# Reshaping an antibody against immunity protein 51

The antibody Fv studied here covered a patch of strands and flanking loops on immunity protein 51, from an Actinomycetes polymorphic toxin system. That surface mixed hydrophobic side chains with charged and polar groups. All structures and binding effects were computed, and only experiments could confirm them.

Target: MSSSSPYLLVEEPTFVARFLLDPADSEESVANVDAFVDLPDASCWVLTIFTVDEVRRLLGVWRETGEVANGSYFYGVDAVIVPAPGIAVMTAAIRELVRSGDITSAGIRSEGSF

Starting antibody: VH: QVQLQESGPGLVKPSETLSLTCTVSGGSVNAFRTIWGWIRQPPGKGLEWIGSIFYAELTNYNPSLKSRVTISVDTSKNQFSLKMNSMTAADTAVYYCARSPAGYGSLLQHLRGPYFDYWGQGTLVTVSS VL: QSALTQPPSVSGAPGQRVAISCTGSSANIGAGNYVHWYQQLPRTAPKLLIYGNNKRPSGVPDRFSGSQSGTSASLVITGLQPEDEADYFCQSTDNSGYAPVFGTGTKVTVL

In silico complex, binder last:
Amino acid sequence: MSSSSPYLLVEEPTFVARFLLDPADSEESVANVDAFVDLPDASCWVLTIFTVDEVRRLLGVWRETGEVANGSYFYGVDAVIVPAPGIAVMTAAIRELVRSGDITSAGIRSEGSF
Amino acid sequence: QVQLQESGPGLVKPSETLSLTCTVSGGSVNAFRTIWGWIRQPPGKGLEWIGSIFYAELTNYNPSLKSRVTISVDTSKNQFSLKMNSMTAADTAVYYCARSPAGYGSLLQHLRGPYFDYWGQGTLVTVSS
Amino acid sequence: QSALTQPPSVSGAPGQRVAISCTGSSANIGAGNYVHWYQQLPRTAPKLLIYGNNKRPSGVPDRFSGSQSGTSASLVITGLQPEDEADYFCQSTDNSGYAPVFGTGTKVTVL
């Protein structure tokens, strides 16, 4: 529990998503965000959600900086890629992952620690 | 420029609890993907990581200290804190707070292999009766 | 968790090259975990010198370089300067990859 938590909460019948929104982003424009998905069985699943354009942008940045082998690939165990920015798009993706059961393959189980 | 400053008592009695606070200025304790850590150094000796906290809620602790350590965040004061129970003479050290910077790849990828780019000045804590 | 092993001291004359080893195991450096390096001047906080095995933060001179091979890492200082006299610590992580583990430290003396 944190009364000062930076989370944007989205409550759905089958999960609660806690998005770690950068203060510089808006709910409509966010393209790169961490999400903690709380399920009714008390499990928590961690995702990083990117838009296609954000992945392209990162690869370009890394090409210039030399990071990640000059941006030669994008890799993330917990990465989910969506076609458009915004919390609404990202929530819809999470809803489908939860409904299908794929959340446990696409996300990493959190224990409140790392 | 992010700056870190430790504060707390310089003297603690054996068996009592140490409480230290790190005040963050020039940035937010909830800064995007930033990890905040505590590291200590006994006089004349090496560095030992105590624990870290991410986004006020995810913690990781040195296994040898885990049973007596708690790290927490107070976002309203822009601070994070260390509480360490059952202090002994072996806990006498300079205590540092430090920052591990943000990455832009996936969250789990950036949490791996942390390094500390900004450090506080350190505060000496002596455990003595 | 095991500390990473460093020689207690190394020395060199101004302008010379010194190398500091950082020896780990298959559970840390040998598992591919990154190695970082810190410089600690007397009575000051550590300062990041090298991260990600071989990357220099802005403001660190190019006479400092890092490398990793097998279960070990190395920090090399070329063109040794009097102001390089300090303690140097390597740091990696444990087998999980999330928990920092520091080396034992090396005192560099400039003769």

Numbering runs sequentially along each chain, without an antibody scheme. Each variant was built on and compared with the baseline, the best design up to that point.

## The heavy-chain loops

Adding heavy-chain Asn30→Gly, Tyr55→Arg and Leu108→Pro with light-chain Tyr98→Phe was predicted to make binding far weaker. The original residues had rested against target Pro6, Leu20, Ile108 and Phe114. The variant had no reliable placement, and no single replacement could be blamed.

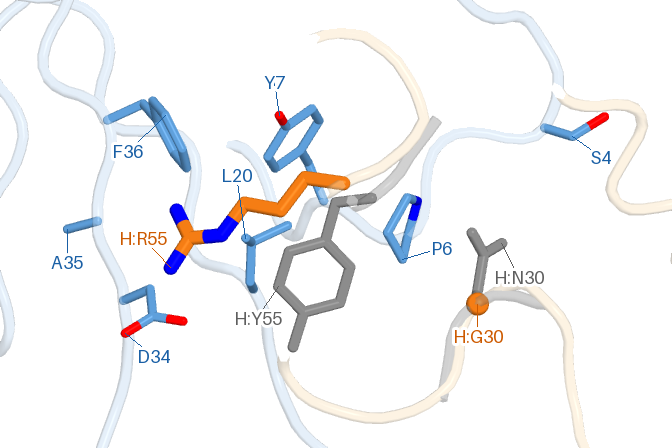
Heavy-chain Tyr55→Arg and Asn30→Gly overlaid on the baseline pose near target Pro6 and Leu20, with old side chains gray, new ones orange and target residues blue. Each close-up shows one of several predicted models, with close polar atoms joined by dashes; only those that persist from model to model count as bonds in the text.

Heavy-chain Phe54→Arg yielded a binder expected to grip much less firmly. The ring had lain against target Phe114, and losing that contact may have mattered in this baseline, but the arginine's position was uncertain.

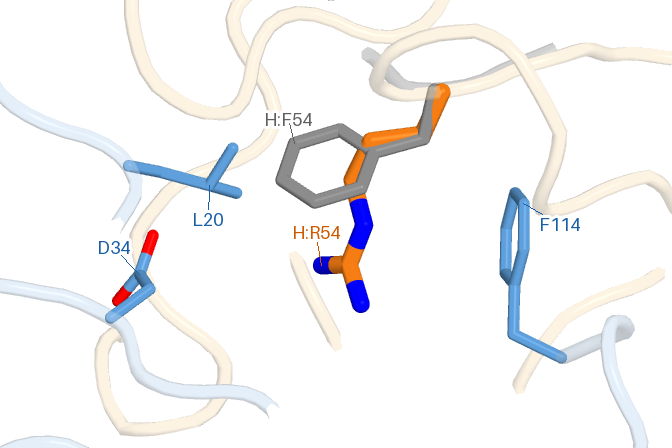
Heavy-chain Phe54→Arg overlaid on the baseline pose near target Leu20, Asp34 and Phe114.

Introducing heavy-chain Tyr55→Ser, Glu57→Asp, Tyr104→Glu and Gly105→Asn decreased predicted affinity. Glu57 had formed a hydrogen bond to target Tyr7 and a salt bridge to target Arg18. The shorter aspartate might have fallen short, though no dependable pose confirmed this.

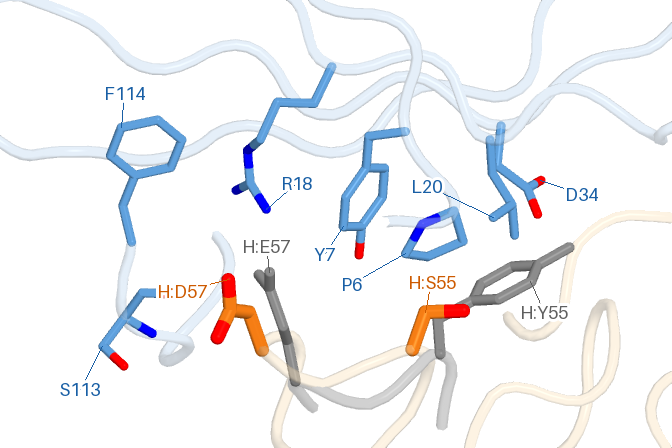
Heavy-chain Glu57→Asp and Tyr55→Ser near target Tyr7, Arg18 and Leu20.

Computed affinity following heavy-chain Phe54→Glu fell sharply. The binder could not be placed with confidence, but trading the ring beside target Phe114 for an acid near target Asp34 plausibly introduced repulsion.

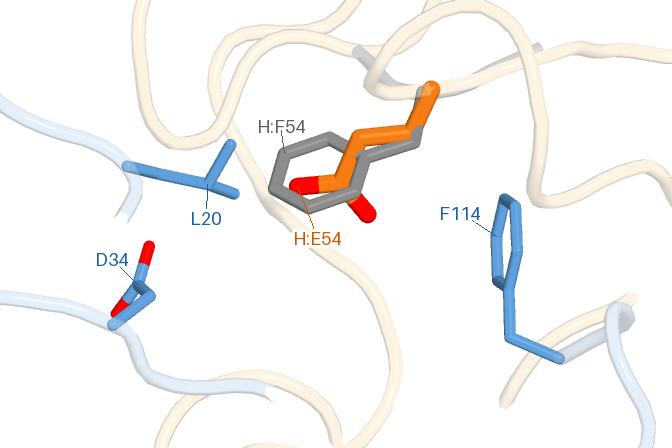
Heavy-chain Phe54→Glu overlaid on the baseline pose near target Asp34 and Phe114.

Adding heavy-chain Asn60→Val, Tyr104→Thr, Ser106→Asn and Gln109→Ile was expected to weaken binding greatly. Asn60 had touched target Phe114, and Ser106 had hydrogen-bonded to target Asp78. An unresolved pose left the cause open.

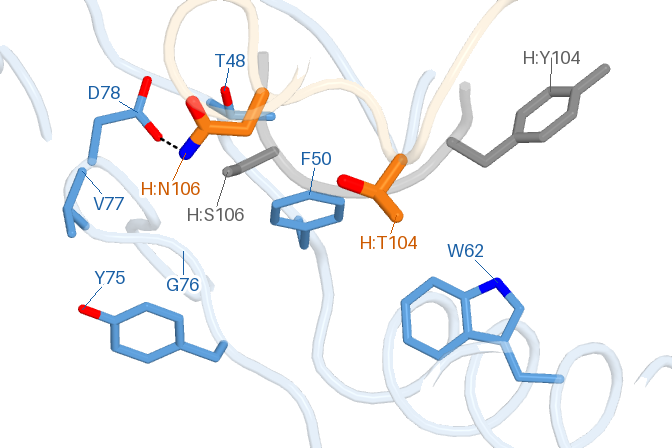
Heavy-chain Ser106→Asn and Tyr104→Thr near target Phe50, Trp62 and Asp78.

Heavy-chain Tyr104→Gln, Leu108→Ile and Gly113→Asn yielded a binder predicted to grip more firmly. Gln104 kept the backbone hydrogen bond to target Asn32 and reached target Leu58. The new isoleucine retained contact with target Ile108 and settled against target Asp78, bonding to it through the backbone. Asn113 made no lasting contact, while heavy-chain Tyr55 gained a hydrogen bond to target Asp34. The credit could not be divided, and all three replacements entered the baseline.

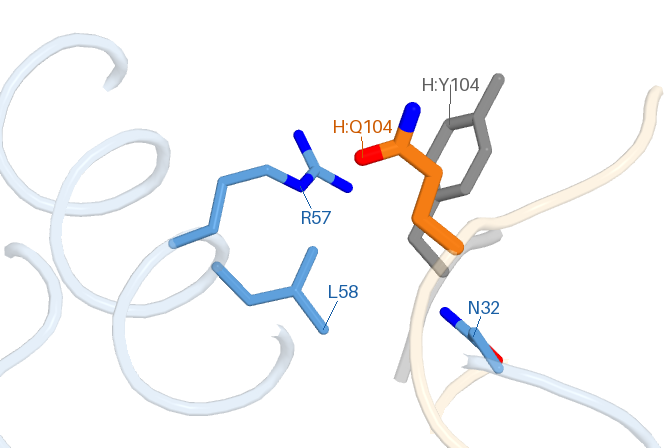
Heavy-chain Tyr104→Gln near target Asn32, Arg57 and Leu58.

Introducing heavy-chain Ser106→Glu greatly decreased predicted affinity. Serine had nestled against target Phe50 while bonding to target Asp78. A longer, negative side chain probably suited neither the space nor the neighboring acid, although the variant's pose was unreliable.

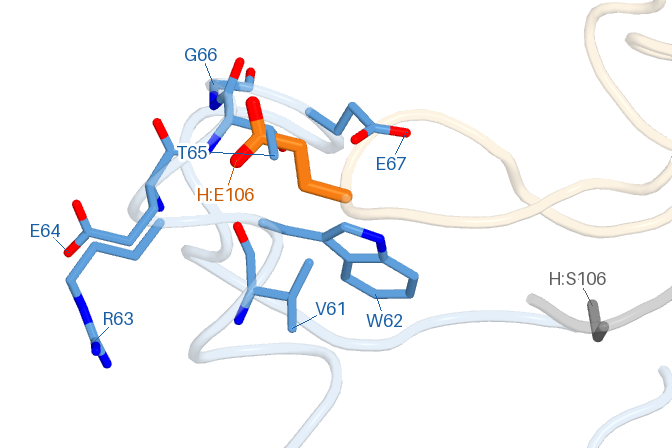
Heavy-chain Ser106→Glu overlaid on the baseline pose, with target Val61, Trp62 and Glu67.

## The light-chain edge and heavy-chain CDR3

Computed affinity following light-chain Tyr34→Trp was essentially maintained. Both rings lay against target Glu67, but tryptophan lacked tyrosine's hydrogen bond to the backbone of target Val68. The larger ring may have compensated, or the bond contributed little. The baseline kept tyrosine.

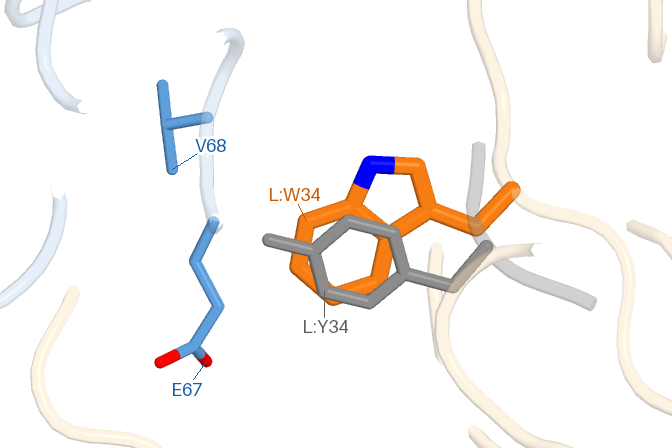
Light-chain Tyr34→Trp beside target Glu67 and Val68.

Adding heavy-chain Pro114→Ile was predicted to make binding tighter. Neither residue held a steady target contact, yet heavy-chain Ile108 now also reached target Val77 and Phe114. Removing proline's backbone constraint may have let CDR3 settle more closely. The replacement was carried forward.

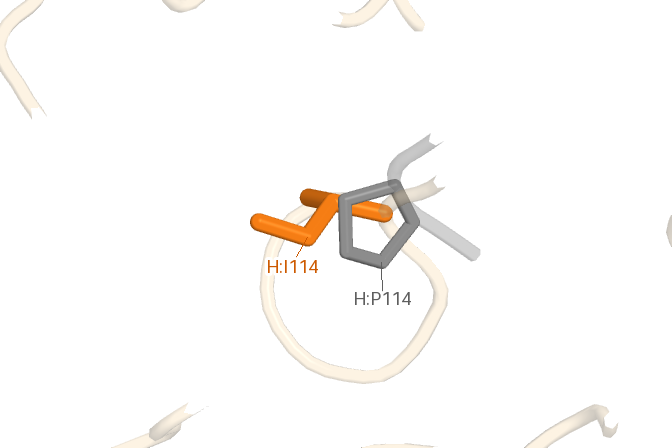
Heavy-chain Pro114→Ile, with no target residue near enough to draw.

Heavy-chain Gln104→Lys, Ile108→Leu and Ile114→Gln yielded a binder expected to grip less firmly. Lys104 preserved the bond to target Asn32, and Gln114 stayed clear of the target. Leu108 lost target Val77 and Phe114, which could have reflected its different branching or the accompanying change at heavy-chain position 114.

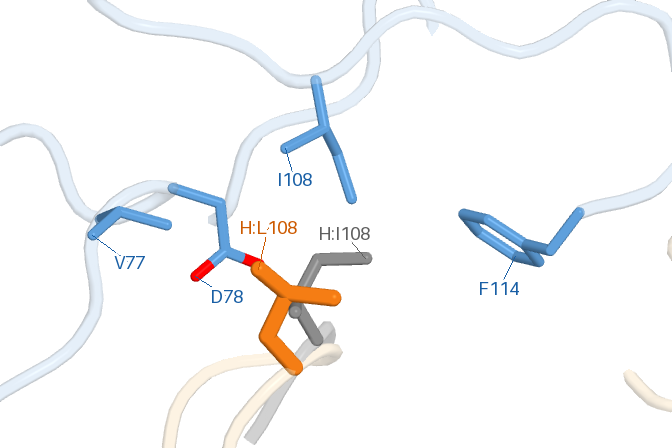
Heavy-chain Ile108→Leu among target Val77, Asp78, Ile108 and Phe114.

## Around target Asp34 and Phe114

Introducing heavy-chain Arg33→Gly, Tyr55→Trp, Ser106→Ala and Leu111→Ile sharply decreased predicted affinity. Gly33 gave up the salt bridge to target Asp34 and the hydrogen bond to target Asn32. Trp55 and Ala106 kept nonpolar contacts but lost hydrogen bonds to target Asp34 and Asp78, respectively, while Ile111 still touched target Phe114. Together, the polar losses offered a likely explanation.

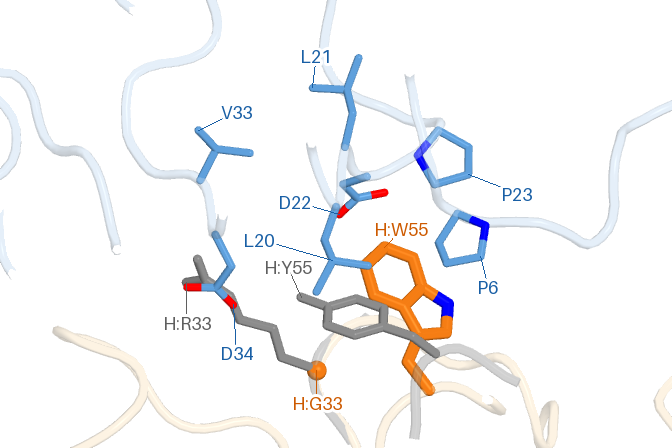
Heavy-chain Tyr55→Trp and Arg33→Gly near target Pro6, Leu20 and Asp34.

Computed affinity following heavy-chain Phe54→Arg, now made on the updated baseline, increased. Here phenylalanine had only grazed target Phe114, and arginine formed a salt bridge to target Asp34, whose bond to heavy-chain Tyr55 disappeared. The same replacement had fared badly before the CDR3 changes, so its value apparently depended on how the surrounding interface was seated. Arg54 joined the baseline.

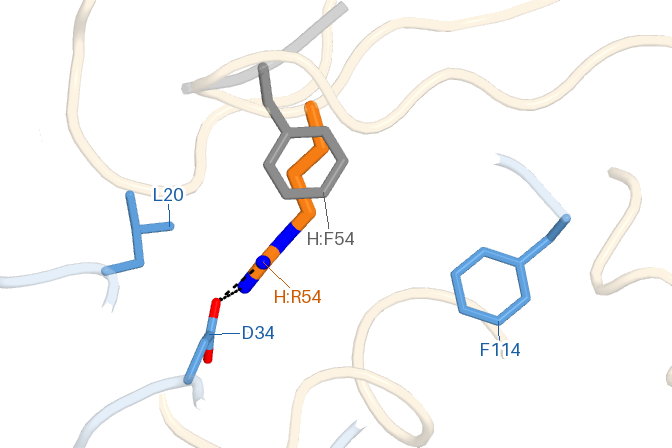
Heavy-chain Phe54→Arg near target Leu20, Asp34 and Phe114.

Adding heavy-chain Phe32→Trp, Gln109→His and Leu111→Asp with light-chain Lys55→Asn was expected to make binding much weaker. Trp32 and His109 gained hydrogen bonds to the backbones of target Leu20 and Tyr75. However, the pose shifted, Asn55 lost lysine's contact with target Gly66, and heavy-chain positions 111 and 58 both left target Phe114. Putting a charge beside that ring was a plausible cost, though it was not isolated.

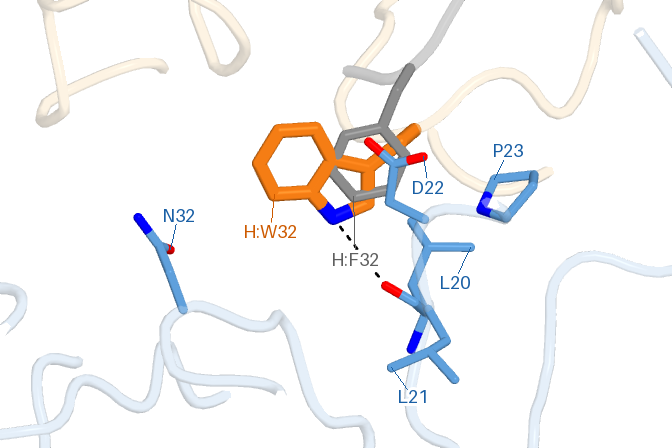
Heavy-chain Phe32→Trp near target Leu20, Leu21 and Asp22.

Heavy-chain Phe32→Lys, Leu58→Ser and Ser106→Leu yielded a binder predicted to grip far less firmly. The first two removed hydrophobic side chains that had met target Leu20, Leu21 and Phe114, and the third removed the hydroxyl beside target Asp78. No trustworthy pose showed which mattered most.

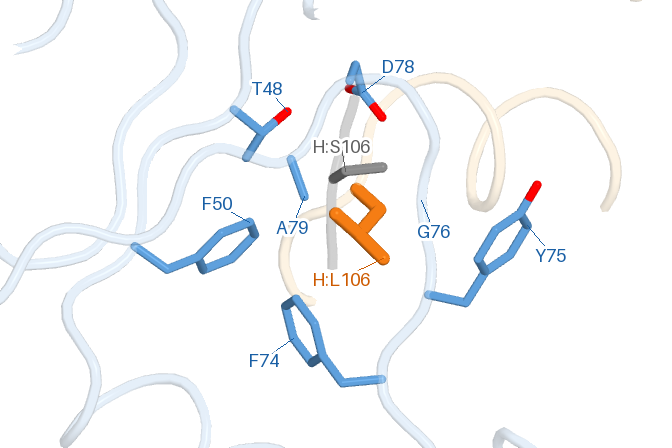
Heavy-chain Ser106→Leu near target Thr48, Phe50 and Asp78.

## Across heavy-chain CDR2 and the CDR3 loops

Introducing heavy-chain Arg54→Tyr, Leu58→Phe, Ala102→Gly and Ile108→Leu decreased predicted affinity. Phe58 spread onto target Phe36 and Val46, and position 102 remained out of contact. Tyr54 exchanged the salt bridge to target Asp34 for a hydrogen bond, and Leu108 again lost target Val77 and Phe114. These losses may have outweighed the larger ring's gains.

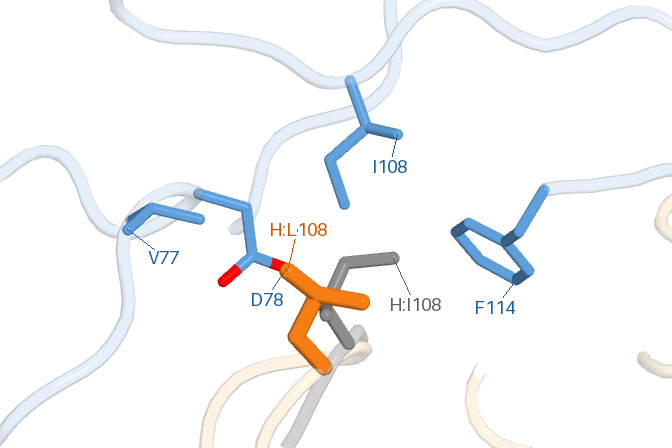
Heavy-chain Ile108→Leu beside target Val77, Asp78, Ile108 and Phe114.

Computed affinity following heavy-chain Thr59→Asn and Gly103→His with light-chain Asn95→Ser and Ala99→Gly increased. His103 supplied a side chain that lay against target Glu67 and hydrogen-bonded to it, while heavy-chain Glu57 regained its bonds to target Tyr7 and Arg18. Asn59 lost the backbone hydrogen bond to target Phe114, and neither light-chain position made steady contact. The new polar bonds may have driven the gain, but the replacements were tested, and retained, only as a group.

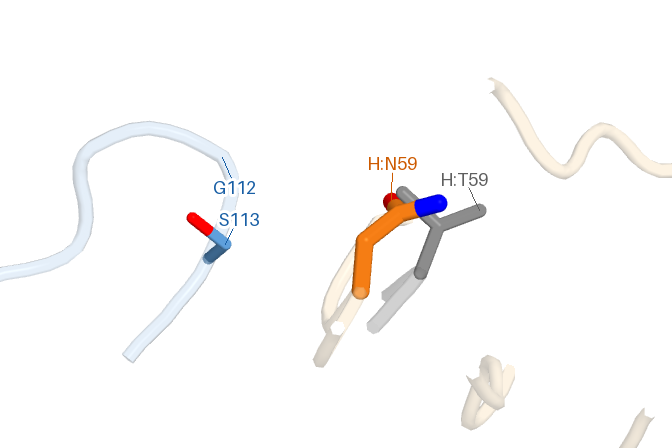
Heavy-chain Thr59→Asn near target Gly112 and Ser113.

## What the target wanted from a binder

That last variant was the best overall, with a confidently modelled interface and much stronger predicted binding than the starting antibody. It carried heavy-chain Phe54→Arg, Thr59→Asn, Gly103→His, Tyr104→Gln, Leu108→Ile, Gly113→Asn and Pro114→Ile, plus light-chain Asn95→Ser and Ala99→Gly.

Final antibody: VH: QVQLQESGPGLVKPSETLSLTCTVSGGSVNAFRTIWGWIRQPPGKGLEWIGSIRYAELNNYNPSLKSRVTISVDTSKNQFSLKMNSMTAADTAVYYCARSPAHQGSLIQHLRNIYFDYWGQGTLVTVSS VL: QSALTQPPSVSGAPGQRVAISCTGSSANIGAGNYVHWYQQLPRTAPKLLIYGNNKRPSGVPDRFSGSQSGTSASLVITGLQPEDEADYFCQSTDSSGYGPVFGTGTKVTVL

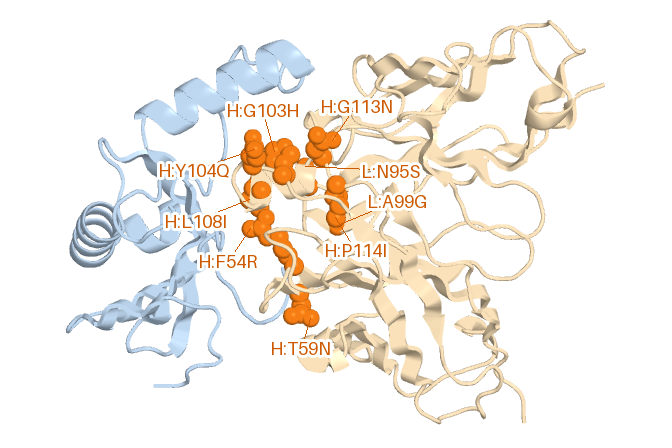
The final complex, with the target pale blue, the binder pale orange and side chains that differ from the start as orange spheres.

The predictions favored complementary partners for the target's charges. Heavy-chain Arg33 paired with target Asp34, joined by Arg54 once CDR3 had changed. Heavy-chain Glu57 reached target Arg18, and heavy-chain His103 and Asn113 bonded to target Glu67. Beside target Asp78 and Phe50, heavy-chain position 106 did best with serine's small hydroxyl side chain.

They also favored hydrophobic cover: heavy-chain Phe32 against target Leu21, heavy-chain Leu58 and Leu107 against target Phe114, and heavy-chain Ile108 against target Val77 and Ile108. Just outside the interface, isoleucine served better than proline at heavy-chain position 114.

The clearest things to avoid were acids at heavy-chain positions 54 and 106, each tested alone. Removing heavy-chain Arg33, charging heavy-chain Leu111 or restoring leucine at heavy-chain position 108 also looked unfavorable, though only in combination with other replacements.